Researcher: The target is Rof, a bacterial transcriptional antiterminator.

Target sequence: MDINMAHSLISCDLHDYIEVACMYSYQVRLILKDQSTVEGKAKDILTDAEKREFLLLETESGSQQVELISLDRLQVLTPGARFSEVVFSDTCEP

The starting minibinder, 86 residues long: SIFLIYLLKKKIKKKIKKLLKRFKKKAKKRGFSEKAVERIVELALKEMKSPELKLQAFKRIDRILFDQGRSPESVIKFLNKAIAAQ

Structure prediction before any mutation:
């Protein structure tokens, strides 16, 4: 299904992996496009009135929301998880 | 206690039954095929290991189908990922 929101940059497949991370409350490391990092427990996906999507993350310093389009990659830190990394940009780390 | 655990499991089973009825009603209103509905229910109820995961699965099924307007096939792909992650 082609969504008229082509600029969203988040495919359904990538969105689904984020949903799985939230469903199992995975501890994750987010690497943002500005190369900063945030770590915490994935909690939920939130959508605002402008249809922007955020990952709700529980960090050591409290809840934080990270917009999905700002993500470069998500790394799973939870031991035994069935996937370890999701890449959201065209840029891949070797 | 074993008695408290039994009561909590019974409460969760009642909630799952209620969510299943709600899902089937919404799916019928949207005209989804009976085969697709049965497959989604099978994945959510038979393949998820715990009652808590079944509840979480129905939360996402509702979001994907009815909030986002995605297809039953898209929900099945999500459910397969969730099952594989167990």

What is the site like?

Modeller: It is mostly helical. Target D13, D16 and E19 form an acidic stretch beside the more hydrophobic V20, M23 and Y24, with D44 and E53 on strands and R82 in a loop. The binder meets it mainly with helices 3 and 4. All structures here are computed, and every change in binding is a prediction rather than a measurement. Each variant is compared with the parent, the best design up to that point.

Researcher: What does I64T do to the binder?

Modeller: Computed binding stays about level. In helix 3, I64 only grazes target D16, and threonine grazes target E19 instead. Binder R63 gains a hydrogen bond to the backbone of target I45, without a net benefit. The parent keeps isoleucine.

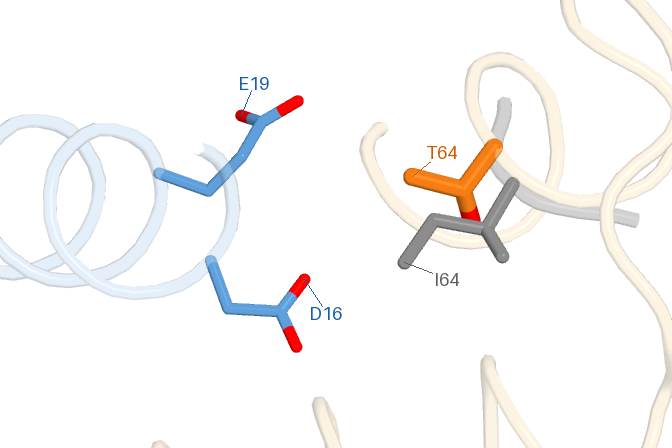
I64T near target D16 and E19, with the old side chain gray, the new one orange and target residues blue. These views use one predicted model apiece and draw its polar contacts as dashes; the text counts only contacts that most of the models share.

Researcher: And I64L, at the same position?

Modeller: This variant is superior by the score and becomes the parent. The light touch on target D16 gives way to equally light ones on H15 and E19, while binder R63 stops packing against E19. Those contacts hardly explain the gain. Leucine suits a helix better than the beta-branched isoleucine and threonine do, which may contribute.

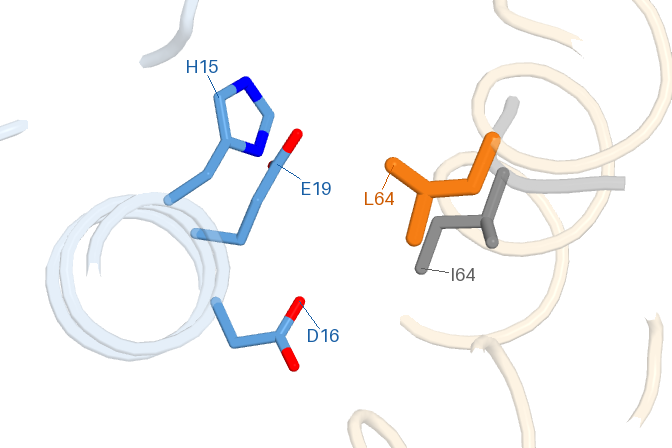
I64L with target H15, D16 and E19.

Researcher: How does K77N compare?

Modeller: It is about even with the parent, so lysine stays. This helix 4 position just brushes target D16 with either side chain, which suggests its positive charge is doing little.

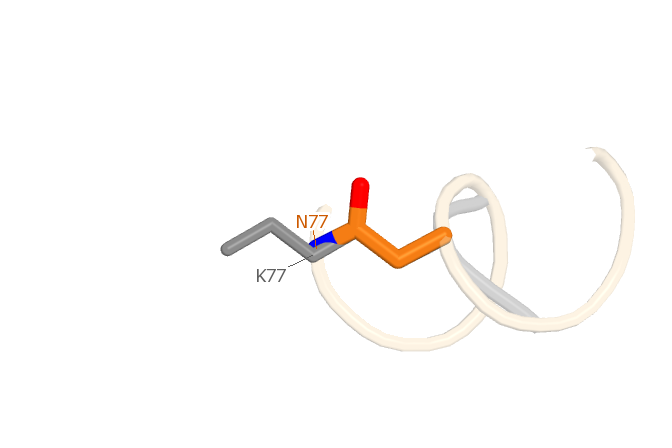
K77N, with no target residue near enough to draw.

Researcher: What about V37T?

Modeller: Computed binding is essentially unchanged, and valine remains. Threonine has a similar shape with an added hydroxyl, and neither makes steady contact with the target from this spot in helix 2.

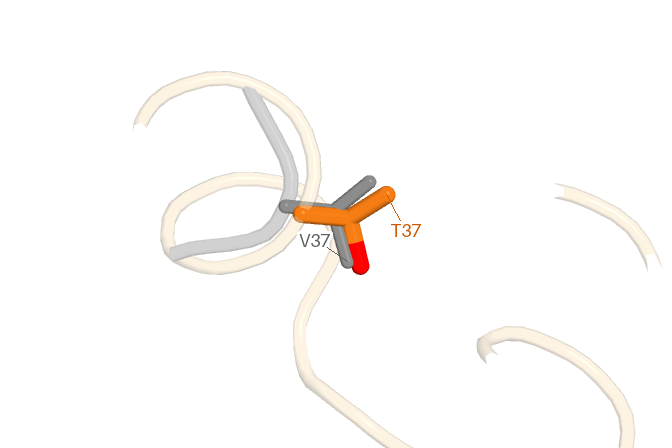
V37T, with no target residue within drawing range.

Researcher: What happens with R70Y?

Modeller: Computed binding goes down. From a binder loop, R70 packs against target C12 and forms a salt bridge with D16. Tyrosine gives up both and rests against target H15, while binder K81 picks up packing on target D13. An uncharged ring apparently cannot make up for the lost ion pair, and the parent retains arginine.

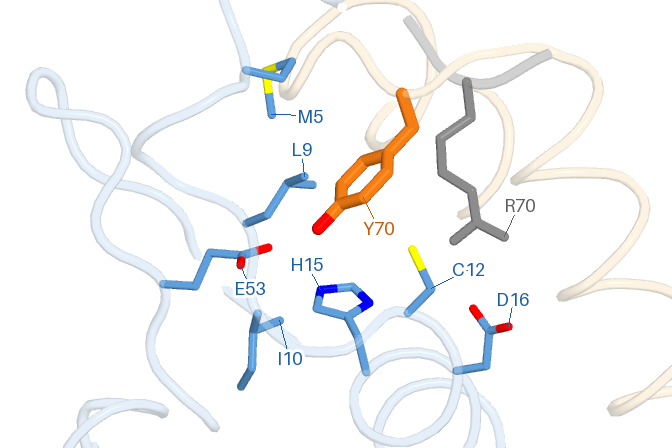
R70Y among target M5, L9, I10, C12, H15, D16 and E53.

Researcher: Does K9R make a difference?

Modeller: None to speak of by the score. Both side chains are positive, and neither holds a contact with the target from helix 1. The replacement is not kept.

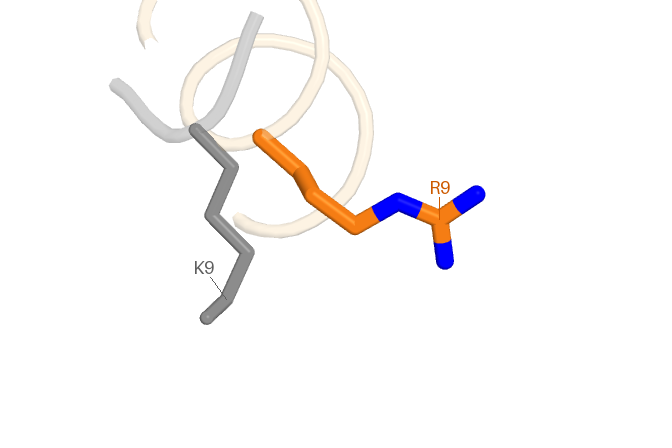
K9R, with no target residue close enough to show.

Researcher: How does R70N fare?

Modeller: It is far inferior by the score and is dropped. Asparagine is short and neutral: the salt bridge to target D16 and the packing on C12 disappear, and nothing steady takes their place. Tyrosine at least reaches target H15, which may be why it costs less.

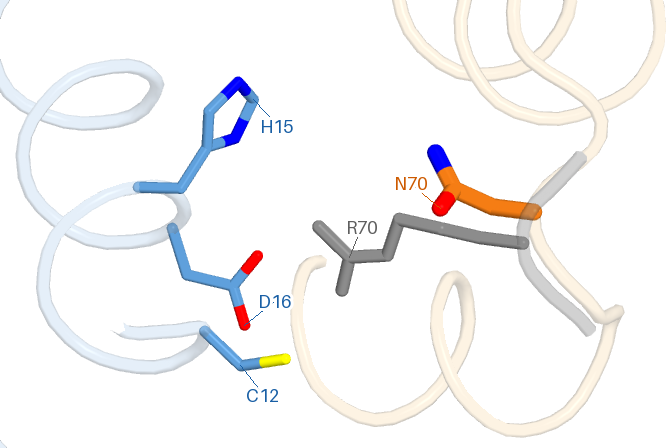
R70N with target C12, H15 and D16.

Researcher: What does Q68P bring?

Modeller: Computed binding goes down, so glutamine stays. In the parent, Q68 in helix 3 hydrogen-bonds to target E53, whereas proline has no lasting contact. Proline also lacks the backbone NH that helices use, so local distortion could add to the loss.

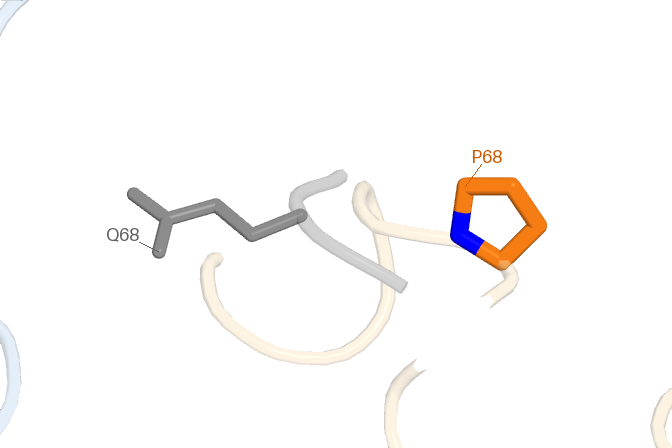
Q68P, with the old binder laid onto the new pose and no target residue near enough to draw.

Researcher: And Q86L, at the binder's C-terminus?

Modeller: The variant is inferior to the parent by the score. Leucine lies against target Y24 as glutamine does, and adds a backbone hydrogen bond to target R82, but binder A82 loses its packing on target M23. A small shift of the helix end might outweigh the new bond, though the cause is unclear. Q86 is retained.

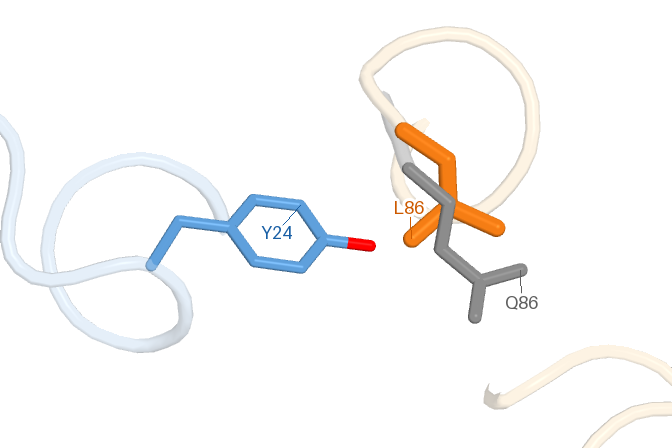
Q86L beside target Y24.

Researcher: What is the result of L64E?

Modeller: Computed binding goes down. Leucine lightly touches target H15 and E19, while glutamate puts a negative charge close to that same E19. Repulsion is the likely cost, and new packing of binder K81 on target D13 does not offset it. Leucine carries on.

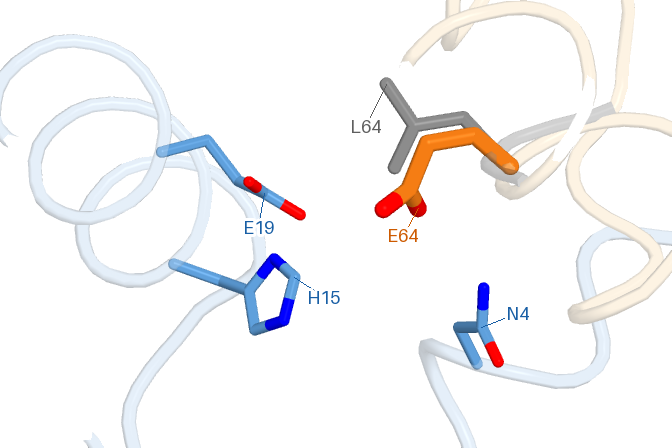
L64E with target N4, H15 and E19.

Researcher: How about K81N?

Modeller: By the score it is inferior, and the parent stands. K81 in helix 4 forms salt bridges with target D13 and D16 and packs against D16 and Y17. Asparagine merely skims target V20. Binder K77 takes over a salt bridge to target D13, but that seems only a partial substitute for a long, positive side chain reaching both aspartates.

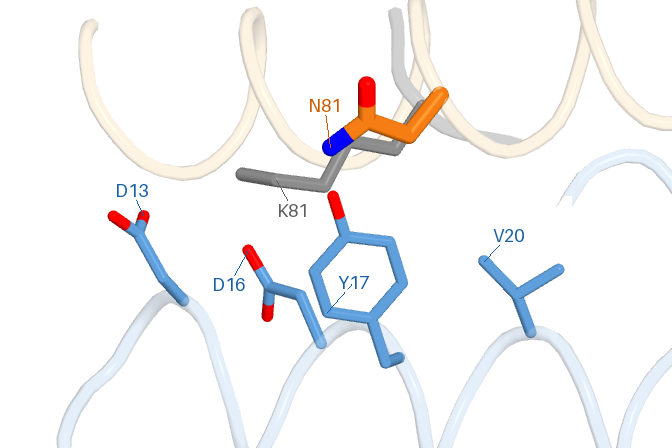
K81N with target D13, D16, Y17 and V20.

Researcher: What does R60K do?

Modeller: Computed binding holds roughly steady. R60 in helix 3 pairs with target E19 and D44 and packs against C22 and M23. Lysine preserves both salt bridges and the M23 contact, trading packing on C22 for packing on E19. Either long, positive side chain appears to serve, and arginine stays.

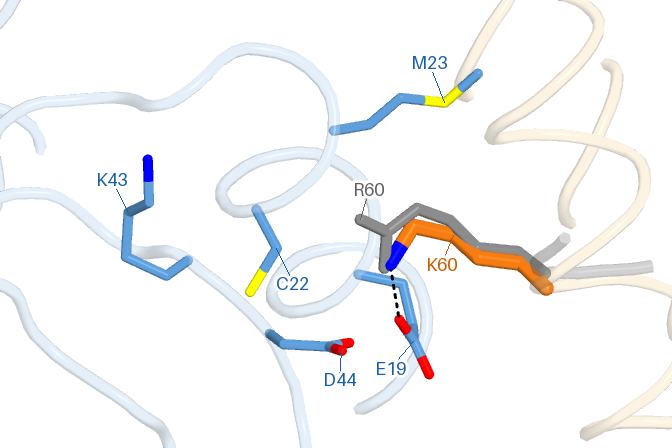
R60K with target E19, C22, M23, K43 and D44.

Researcher: What about A82F?

Modeller: Computed binding goes down sharply. Binder A82 in helix 4 sits against target M23 and makes a backbone hydrogen bond to Y24. Phenylalanine keeps these and adds packing on target V20 and Y24, and binder Q86 gains a backbone hydrogen bond to Y24 too. However, binder F78 loses its contact with target V20. The new ring probably crowds a space that suits a small residue, displacing F78 despite the extra contacts. Alanine remains.

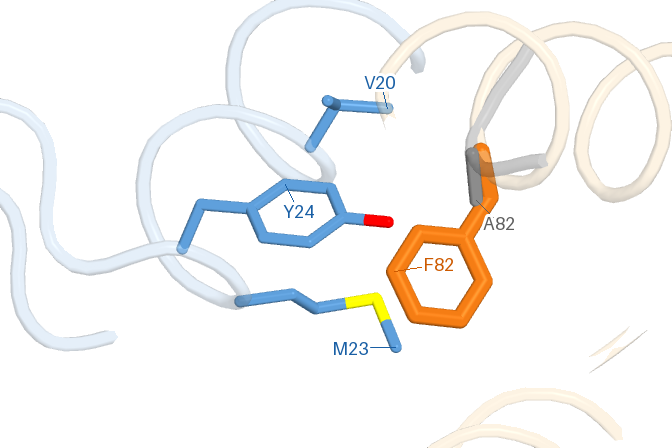
A82F against target V20, M23 and Y24.

Researcher: And A84S?

Modeller: The score puts it on a par with the parent, which is unchanged. A84, near the end of helix 4, makes a backbone hydrogen bond to target R82, and serine only just touches that residue. The bond therefore seems to matter little.

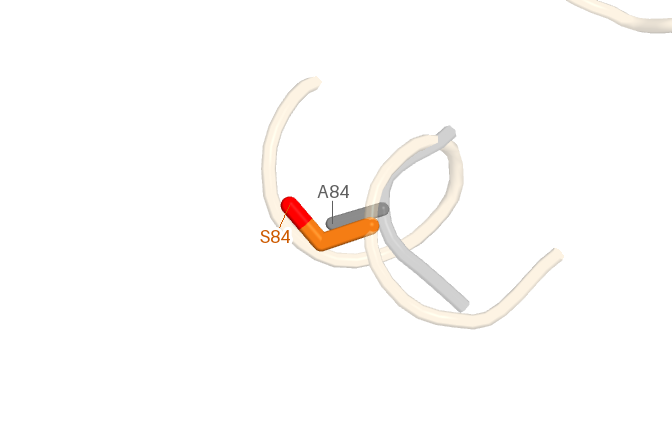
A84S, with no target residue in drawing range.

Researcher: How does M48L turn out?

Modeller: Computed binding goes up, and this variant becomes the parent, carrying L64 with it. Methionine and leucine both pack against target M23 from a binder loop, so the contacts alone do not account for the difference. Leucine is less flexible and may lose less freedom when it settles on that hydrophobic side chain.

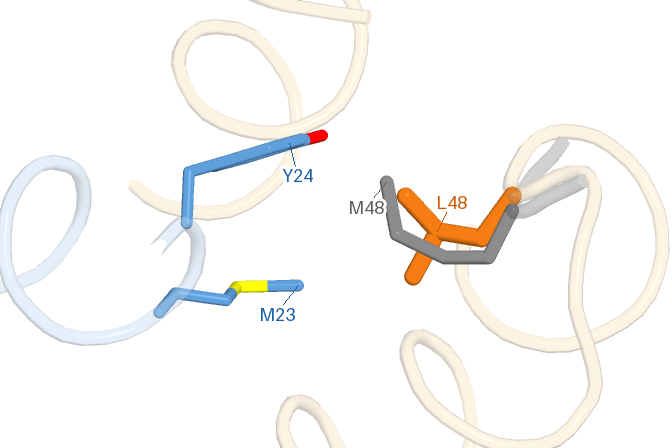
M48L with target M23 and Y24.

Researcher: What comes of D67R?

Modeller: Computed binding scarcely moves, and aspartate is kept. Neither side chain at this helix 3 position engages the target steadily. Even near an acidic site, switching to a positive charge seems to offer little without a partner to pair with.

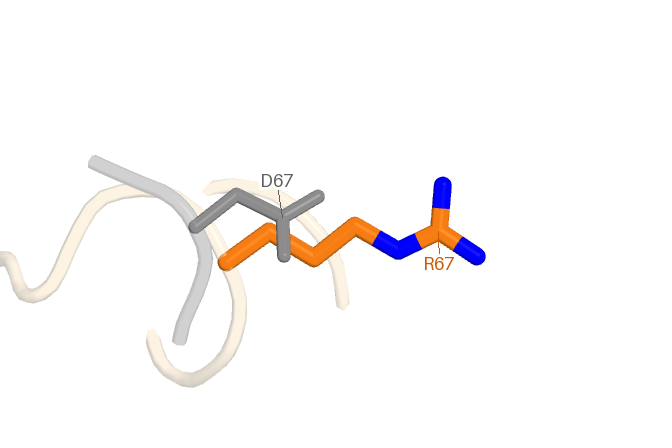
D67R, with no target residue close enough to draw.

Researcher: And F78R?

Modeller: It is far inferior by the score, and is discarded. In the parent, F78 in helix 4 packs against target D16, E19 and V20. With arginine, the prediction finds no reliable placement for the binder, so new contacts cannot be described. Although acidic residues flank this spot, it probably needs the ring's broad, nonpolar surface.

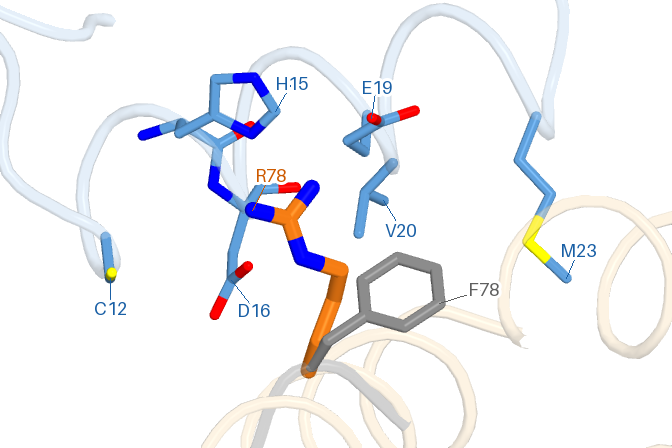
F78R laid onto the earlier design's pose, with target C12, H15, D16, E19, V20 and M23.

Researcher: What does Q56V do?

Modeller: Computed binding goes down, and the parent keeps glutamine. Both side chains pack against target M23, but with valine, binder Q68 loses its hydrogen bond to target E53. Both binder positions lie in helix 3, so the beta-branched valine may slightly alter how that helix sits.

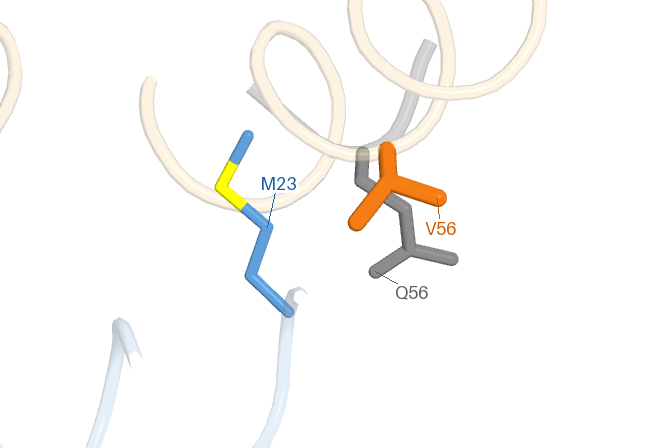
Q56V beside target M23.

Researcher: Which design is best overall?

Modeller: The one with M48L+I64L. It is far superior to the start by the score, and its interface is predicted with confidence.

Its sequence: SIFLIYLLKKKIKKKIKKLLKRFKKKAKKRGFSEKAVERIVELALKELKSPELKLQAFKRIDRLLFDQGRSPESVIKFLNKAIAAQ

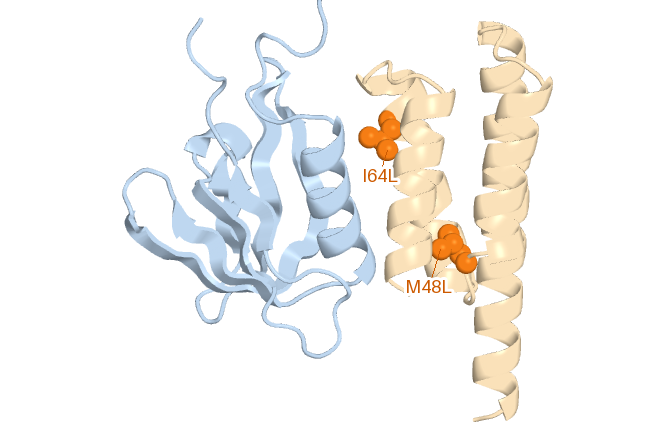
The whole final complex, with the target pale blue, the binder pale orange and the side chains that differ from the start as orange spheres.

Researcher: What does this target want from a binder, then?

Modeller: The predictions favor long, positive side chains placed directly against its acidic residues. Binder R70 and K81 pair with target D16, K81 also reaches D13, and binder R60 and R63 pair with target E19 and D44. Lysine does about as well at binder position 60, while the neutral replacements at 70 and 81 lower computed binding. Binder Q68 adds a hydrogen bond to target E53.

Beside these charges, the predictions favor close nonpolar packing: the ring of binder F78 on target V20, a small A82 next to it, and binder L48, L53, Q56, A85 and Q86 around target M23 and Y24. Leucine is the preferred residue among those tried at binder positions 48 and 64, for reasons the contacts leave open.

They disfavor a negative charge at binder position 64, close to target E19, arginine in place of the ring at 78, and a bulky ring at 82. Proline at binder position 68, valine at 56 and leucine at 86 also lower computed binding, while the replacements at positions without steady target contact leave it much the same.